The target was the luciferase domain-containing protein from Nonomuraea jiangxiensis.

Target sequence: MGRVTRRHPAVREPAFPYAAQAIDSLRSWPALAPAHHDNGVVFTAEDREIVRFNGRGTAHLHLTRPVLDRLMDVLAKSVHLGLATEPGWVVISLEDSMDLHALLALVSVAIKANAEPPAEETVTDGMTSRG

Starting minibinder sequence: MERRPSREERREIIRRFAARLKRELEAGGFGPSEVERAVKFFEELAEMIPDNFPETMVRYIAKLVLYAVRELRRRRRR

Co-folded model of the target and the binder:
Amino acid sequence: MGRVTRRHPAVREPAFPYAAQAIDSLRSWPALAPAHHDNGVVFTAEDREIVRFNGRGTAHLHLTRPVLDRLMDVLAKSVHLGLATEPGWVVISLEDSMDLHALLALVSVAIKANAEPPAEETVTDGMTSRG
Amino acid sequence: MERRPSREERREIIRRFAARLKRELEAGGFGPSEVERAVKFFEELAEMIPDNFPETMVRYIAKLVLYAVRELRRRRRR
């Protein structure tokens, strides 16, 4: 029994299995680039952060304000979803497989939402031009 | 294999999942207004994903909508 570990209380499984599955799935998406932070992973598309994982079983997703305004009535009542402090961001608790599938679908929405205006337009148009 | 469907193929996929969603909601006892709104919402959401994403994303959207509609009904019943 020298190398058997089945007796010890810490079973070797992810503390947050649905977040782990989401990260594993998203690593295969060609539209996303992973970046590691202290205790988590951020996925970007075209240098825009799309979804953040904080190592605690939640995901922060950048839906953008227009998409959030269209979807909030349905989403807020259907999944473990709440508003984040950042405008246009939501927090999803990944507690079951439905949360996982919802996150994957919403990440695909977020990728398109963040690309919908040309990236240059949101940076340079009108808001910064005073002269 | 990253075979991207044409726009017409994507519309057919969306129509197919919309029809399935409609049937599932009707079998679940949802009224015609609820079914119509849910299917319309599904179609709007499915148009919000990138064109090159696979059919499985359309399926996940349908599952999301079905779950959301069931939760809204549950909460409105009190």

All structures and outcomes here were computed, and none was confirmed by experiment.

## Trial 1: R75Y

R75Y sent computed binding sharply down from the starting design. Binder Arg75, in helix 3, had rested against target Lys77 and hydrogen-bonded to its backbone. With tyrosine, the model could not place the binder reliably. A rigid ring probably could not reach that backbone as the long, flexible arginine had.

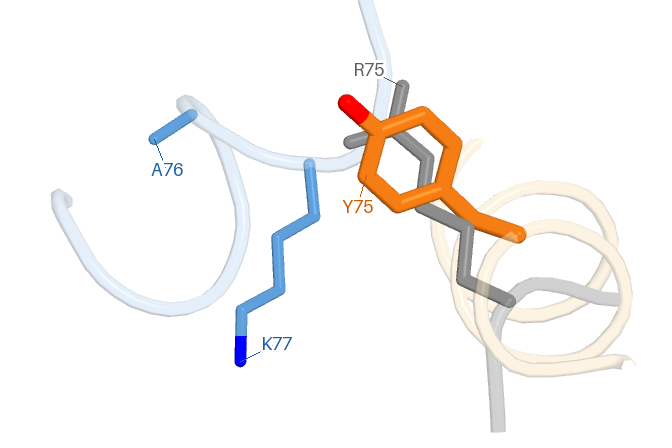
R75Y overlaid on the earlier pose, with the old side chain gray, the new one orange, and target Ala76 and Lys77 blue. Throughout, dashed lines are the polar contacts of just the one model drawn; the text follows the consensus of the predictions, so the two can differ.

## Trial 2: Y60H

Y60H left computed binding about level, and the starting design remained the running best. In binder helix 3, Tyr60 had lain against target His101 and Leu104, whereas histidine met target Ala105. Elsewhere, binder Met48, Pro50 and Phe53 found new partners, while Pro50 lost target Ser108. The gains and losses appeared to cancel.

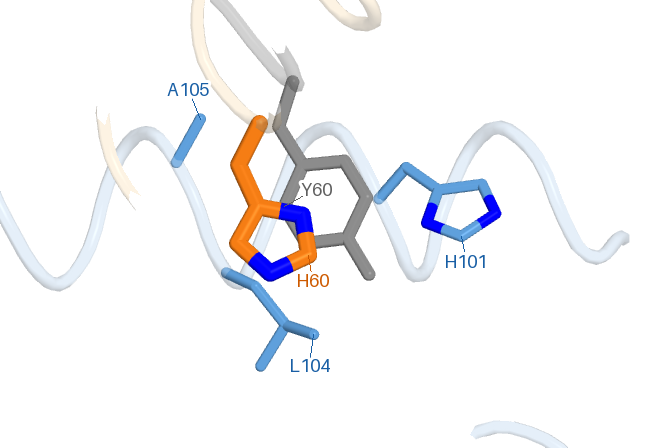
Y60H beside target His101, Leu104 and Ala105.

## Trial 3: P50D

With P50D, computed binding went up, and the variant became the running best. Binder Pro50, in the loop between helices 2 and 3, had touched target Ser108 and Lys112. Aspartate sat against target Ser108 and Ile111, and its backbone hydrogen-bonded to Ser108, including a backbone-to-backbone link. Proline lacks an amide hydrogen and restricts the chain, so replacing it may have let the loop bond to the target helix.

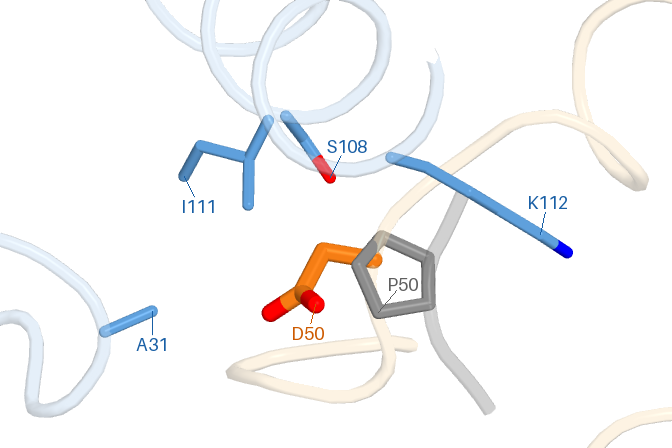
P50D among target Ala31, Ser108, Ile111 and Lys112.

## Trial 4: Y60F

Y60F made the design much less likely to bind than the running best, by the model. Binder Tyr60 had contacted target His101 and Leu104, and removing only its hydroxyl left no dependable arrangement of the complex. Since histidine had been tolerated, a polar group on the ring seemed to matter, although no hydrogen bond at this position accounted for it.

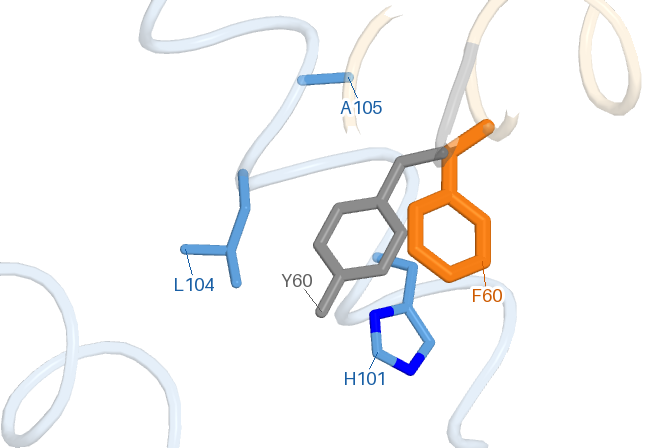
Y60F with target His101, Leu104 and Ala105.

## Trial 5: N52R

Computed binding went down steeply with N52R. Binder loop residue Asn52 had leaned on target Pro30, while arginine only grazed target Ala31 and Ile111. Helix 3 of the binder gained some contacts, but its Leu64 lost target Met98, and the salt bridge between binder Glu44 and target Arg70 disappeared. The larger, charged side chain may have shifted how the whole binder sat.

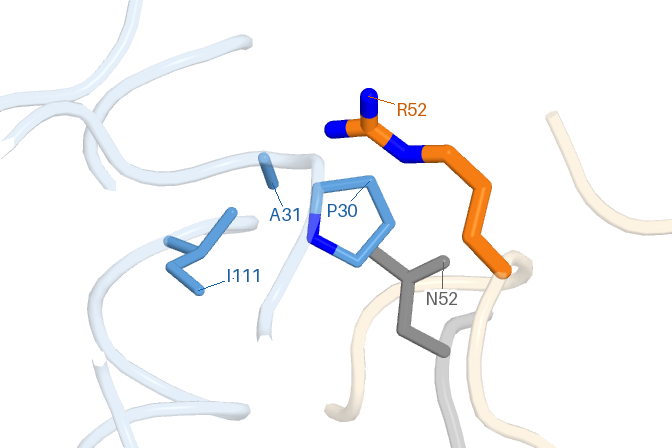
N52R near target Pro30, Ala31 and Ile111.

## Trial 6: M57Q

M57Q brought a large drop in computed binding. Binder Met57, in helix 3, had nestled among target Trp29, Leu104, Ala105 and Ser108, and the glutamine variant had no clear placement. Glutamine is similar in length, but its amide would probably give up water without finding enough polar partners in this largely hydrophobic patch.

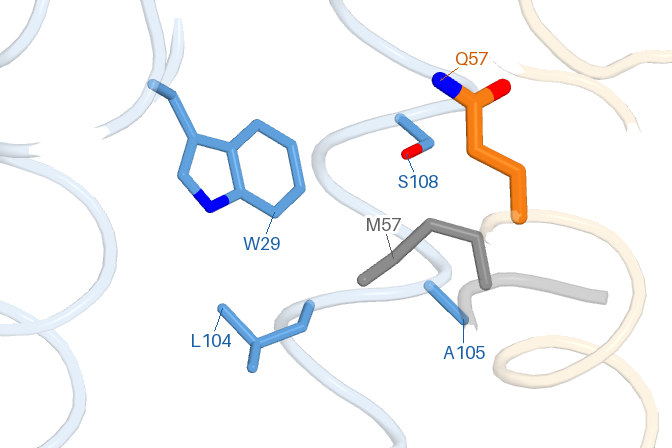
M57Q amid target Trp29, Leu104, Ala105 and Ser108.

## Trial 7: F53V

By the model, F53V left the design far less likely to bind. Phe53 in the binder loop had pressed against target Trp29, and with valine the binder's position became uncertain. The short, branched side chain presumably lacked the reach and broad face needed to meet the tryptophan ring.

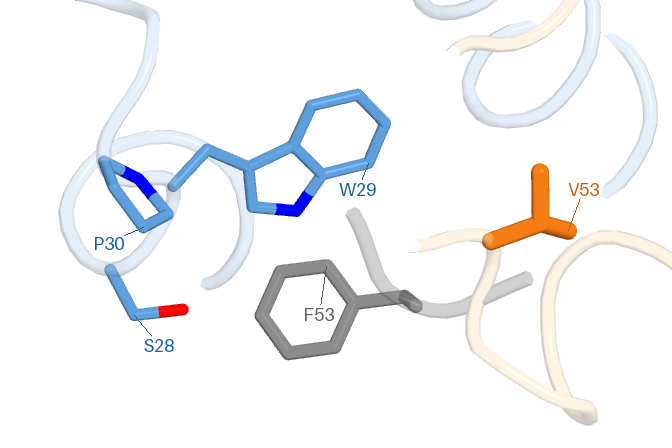
F53V laid onto the earlier pose, beside target Ser28, Trp29 and Pro30.

## Trial 8: F41I

F41I made little difference to computed binding and was not kept. In binder helix 2, Phe41 had touched target Leu71 and Val74, while isoleucine reached only Val74. A smaller hydrophobic side chain seemed sufficient here, even without the Leu71 contact.

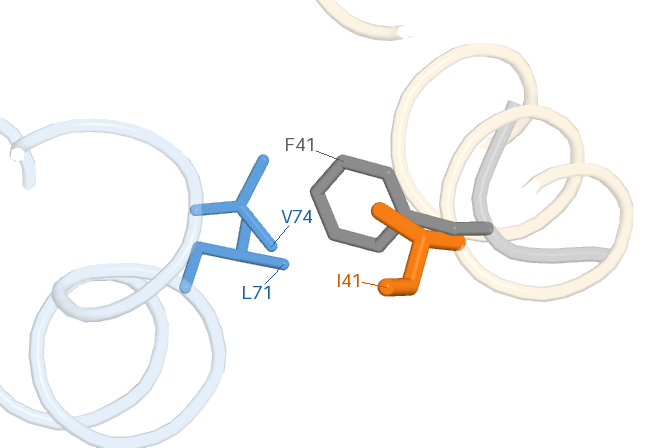
F41I facing target Leu71 and Val74.

## Trial 9: I49N

After I49N, computed binding went far down. Binder loop residue Ile49 had contacted target Ser108, and the model found no convincing complex with asparagine. Target Ala105 and Val109 lay close by, so a polar amide may have been a poor match for these nonpolar surroundings.

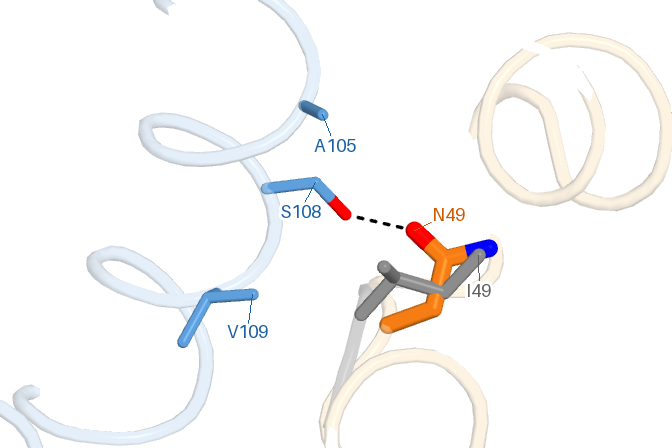
I49N next to target Ala105, Ser108 and Val109.

## Trial 10: Y67I

Y67I lowered computed binding greatly. Binder Tyr67, in helix 3, had spanned target Ser78 and Met98, whereas the isoleucine variant could not be positioned with confidence. Isoleucine was probably too short to cover the surface that the flat aromatic ring had occupied.

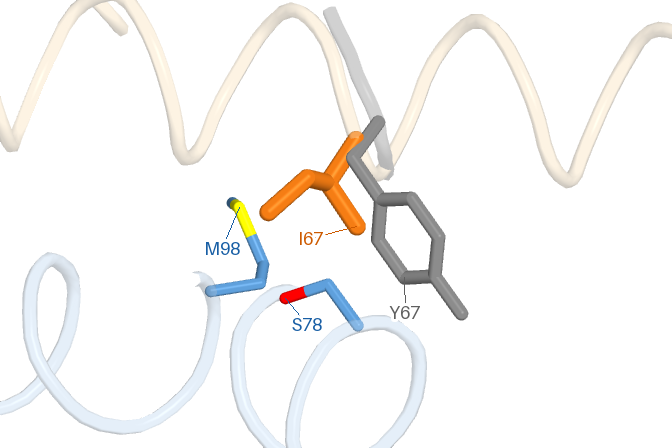
Y67I superimposed on the earlier pose, with target Ser78 and Met98.

## Trial 11: I49H

The I49H variant was much less likely to bind, by the model. Binder Ile49 had sat against target Ser108, and histidine gave no trustworthy structure for comparison. Histidine and asparagine differ in size but are both polar, which suggested that this loop position needed isoleucine's hydrophobic character or branched shape.

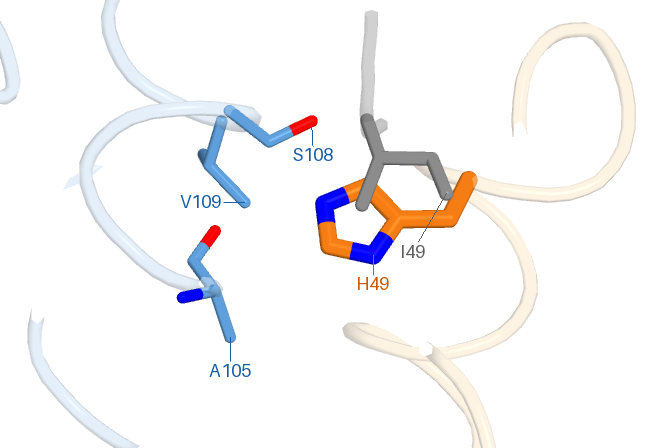
I49H alongside target Ala105, Ser108 and Val109.

## Trial 12: Y60A

Y60A took computed binding down by a wide margin. It removed the binder ring that had met target His101 and Leu104, and the modelled complex became unreliable. Taken with the histidine and phenylalanine variants, this pointed to a preference for a ring bearing a polar group.

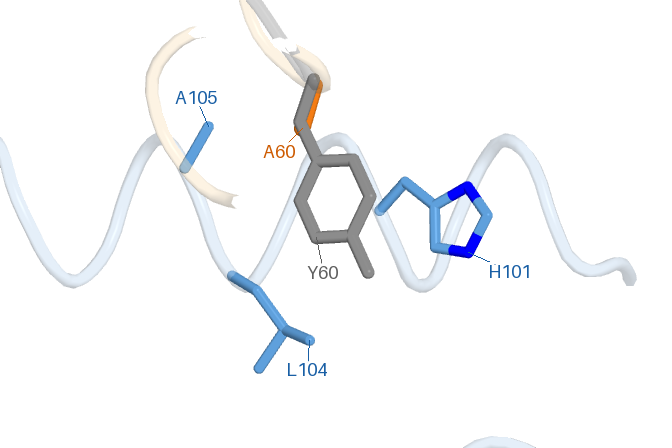
Y60A placed on the earlier pose, near target His101, Leu104 and Ala105.

## Trial 13: L45F

L45F sent computed binding sharply up and joined P50D in the running best. In binder helix 2, Leu45 had contacted target Leu71 and Val109. Phenylalanine kept both and also reached target Leu106, suggesting that the larger ring filled spare room in a hydrophobic groove.

Other contacts adjusted too. Binder Met48 traded target Val67 for Leu71, the backbone of binder Leu64 gained a hydrogen bond to target Ser78, and binder Tyr67 reached target Lys77.

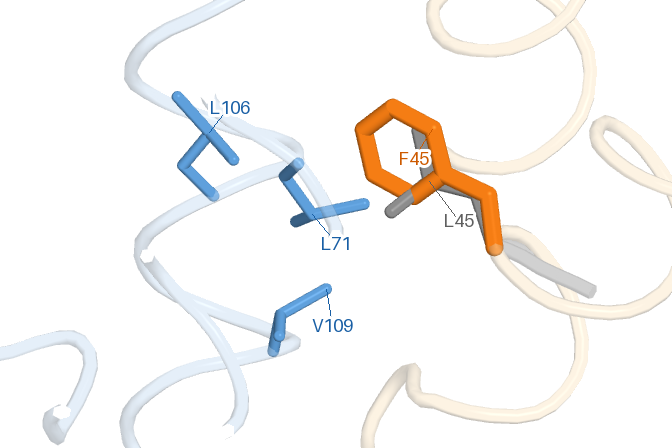
L45F among target Leu71, Leu106 and Val109.

## Trial 14: L64A

With L64A, computed binding fell far below the new running best. Binder Leu64, in helix 3, had touched target Ala102 and hydrogen-bonded through its backbone to target Ser78. The alanine variant had no well-defined placement. Alanine could in principle make the same backbone bond, so lost hydrophobic bulk was the likelier cause.

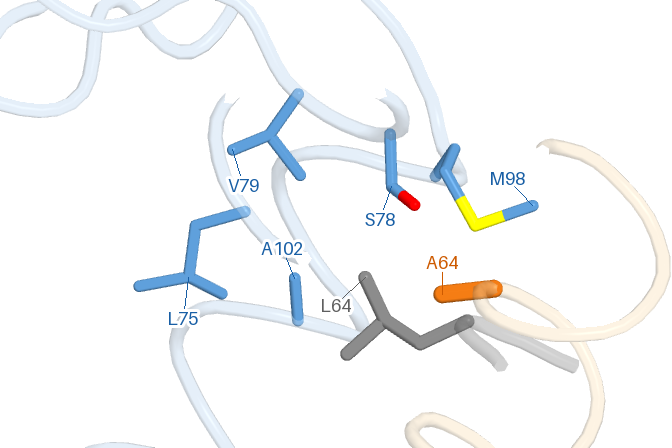
L64A overlaid on the earlier pose, with target Leu75, Ser78, Val79, Met98 and Ala102.

## Trial 15: I49Q

I49Q drove computed binding down heavily. In the running best, binder Ile49 only brushed target Ala105, Ser108, Val109 and Lys112, and glutamine did the same. The losses came elsewhere: binder Met57 left target Ser108, and binder Lys63 lost its hydrogen bond to target His101. Since all three polar replacements had fared badly, isoleucine may have served mainly to hold the loop and neighboring helix in place.

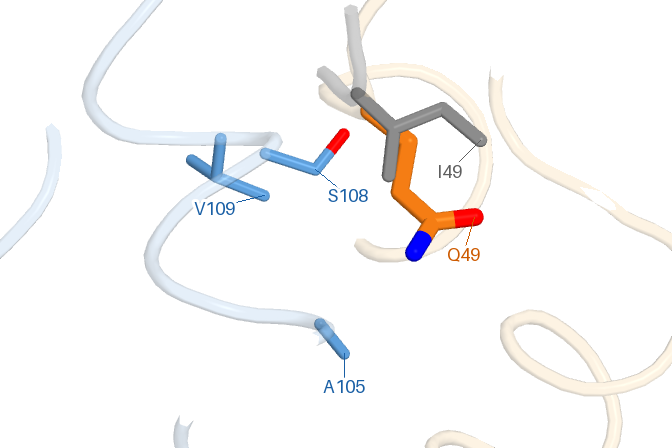
I49Q near target Ala105, Ser108 and Val109.

## Trial 16: D50S

By the model, D50S made binding far less likely. Binder Asp50 had contacted target Ser108 and Ile111, with backbone hydrogen bonds to Ser108, but serine yielded no reliable complex. Serine has the same backbone groups, so those bonds alone did not explain aspartate's advantage. Aspartate's charge near target Lys112 may have helped, or aspartate and proline may each have shaped the loop in a way serine did not.

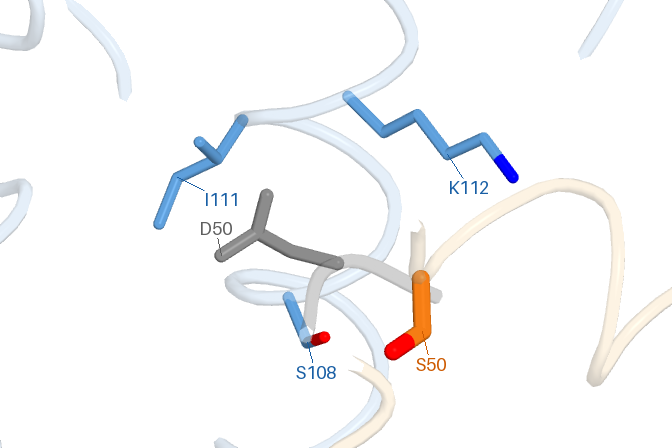
D50S laid onto the earlier pose, beside target Ser108, Ile111 and Lys112.

## Trial 17: K63R

Computed binding held roughly steady with K63R, and the running best kept lysine. At this position in binder helix 3, both side chains hydrogen-bonded to target His101. Binder Leu64 gained target Val74, while binder Tyr67 lost target Lys77. Arginine appeared to do the same job as lysine.

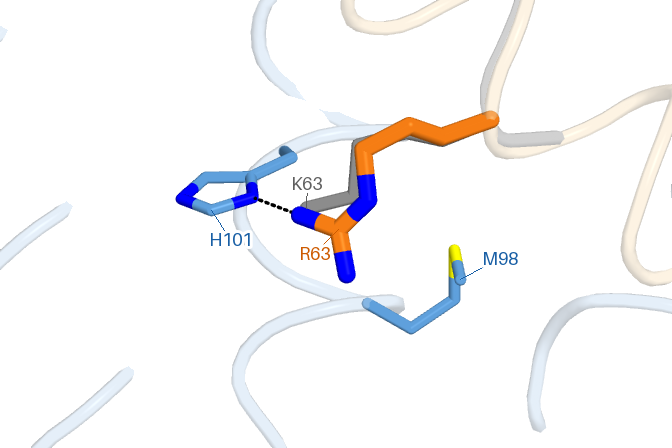
K63R with target Met98 and His101.

## Trial 18: Y67W

Y67W brought computed binding down. Binder Tyr67 had contacted target Lys77, Ser78 and Met98, and tryptophan retained only the last two. The penalty was milder than isoleucine's had been against the earlier running best, suggesting that an aromatic ring helped but that tyrosine's shape or hydroxyl suited the site better.

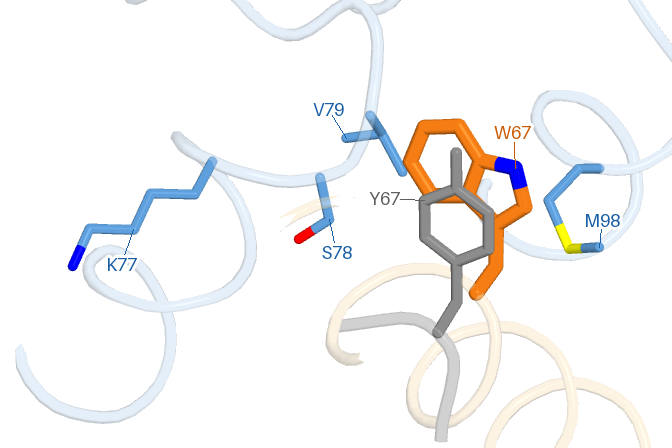
Y67W beside target Lys77, Ser78, Val79 and Met98.

## Trial 19: K63E

K63E left computed binding essentially unchanged and was not carried forward. Like binder Lys63, glutamate hydrogen-bonded to target His101, and binder Asn52 picked up a contact with target Trp29. Histidine can either donate or accept a hydrogen bond, which may explain why lysine, arginine and glutamate all served despite the reversal of charge.

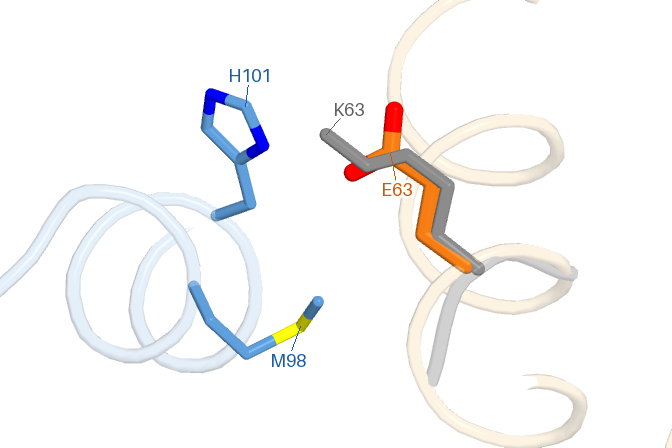
K63E facing target Met98 and His101.

## The final design

The overall best was P50D+L45F. It was far more likely to bind than the starting design, by the model, and its interface was predicted with confidence.

Final sequence: MERRPSREERREIIRRFAARLKRELEAGGFGPSEVERAVKFFEEFAEMIDDNFPETMVRYIAKLVLYAVRELRRRRRR

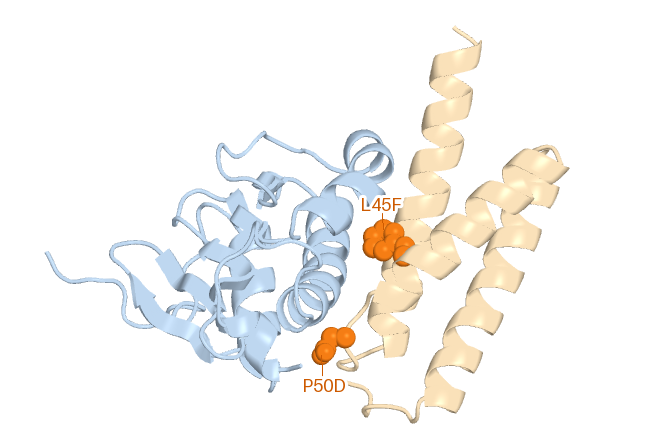
The whole final complex, with the target pale blue, the binder pale orange and the P50D+L45F side chains as orange spheres.

## What the predictions favored

The predictions favored hydrophobic side chains fitted against the target's helices. Phenylalanine at binder position 45, reaching target Leu71, Leu106 and Val109, gave the largest gain. Binder Phe53 and Met57 covered target Trp29 and the patch beside it, while binder Leu64 met target Ala102. In the binder loop, aspartate was preferred at 50, against target Ser108, along with isoleucine at 49 and asparagine over arginine at 52.

Along binder helix 3, the model favored a ring with a polar group at 60, tyrosine at 67, and arginine over tyrosine at 75, bonded to the backbone of target Lys77. There was more freedom at binder position 41, which accepted either hydrophobic residue, and at 63, where hydrogen-bonding partners of either charge suited target His101.

The substitutions to avoid, by these predictions, were polar residues at binder positions 49 and 57, smaller aliphatic side chains at 53, 60, 64 and 67, serine at 50, phenylalanine at 60 and, less severely, tryptophan at 67.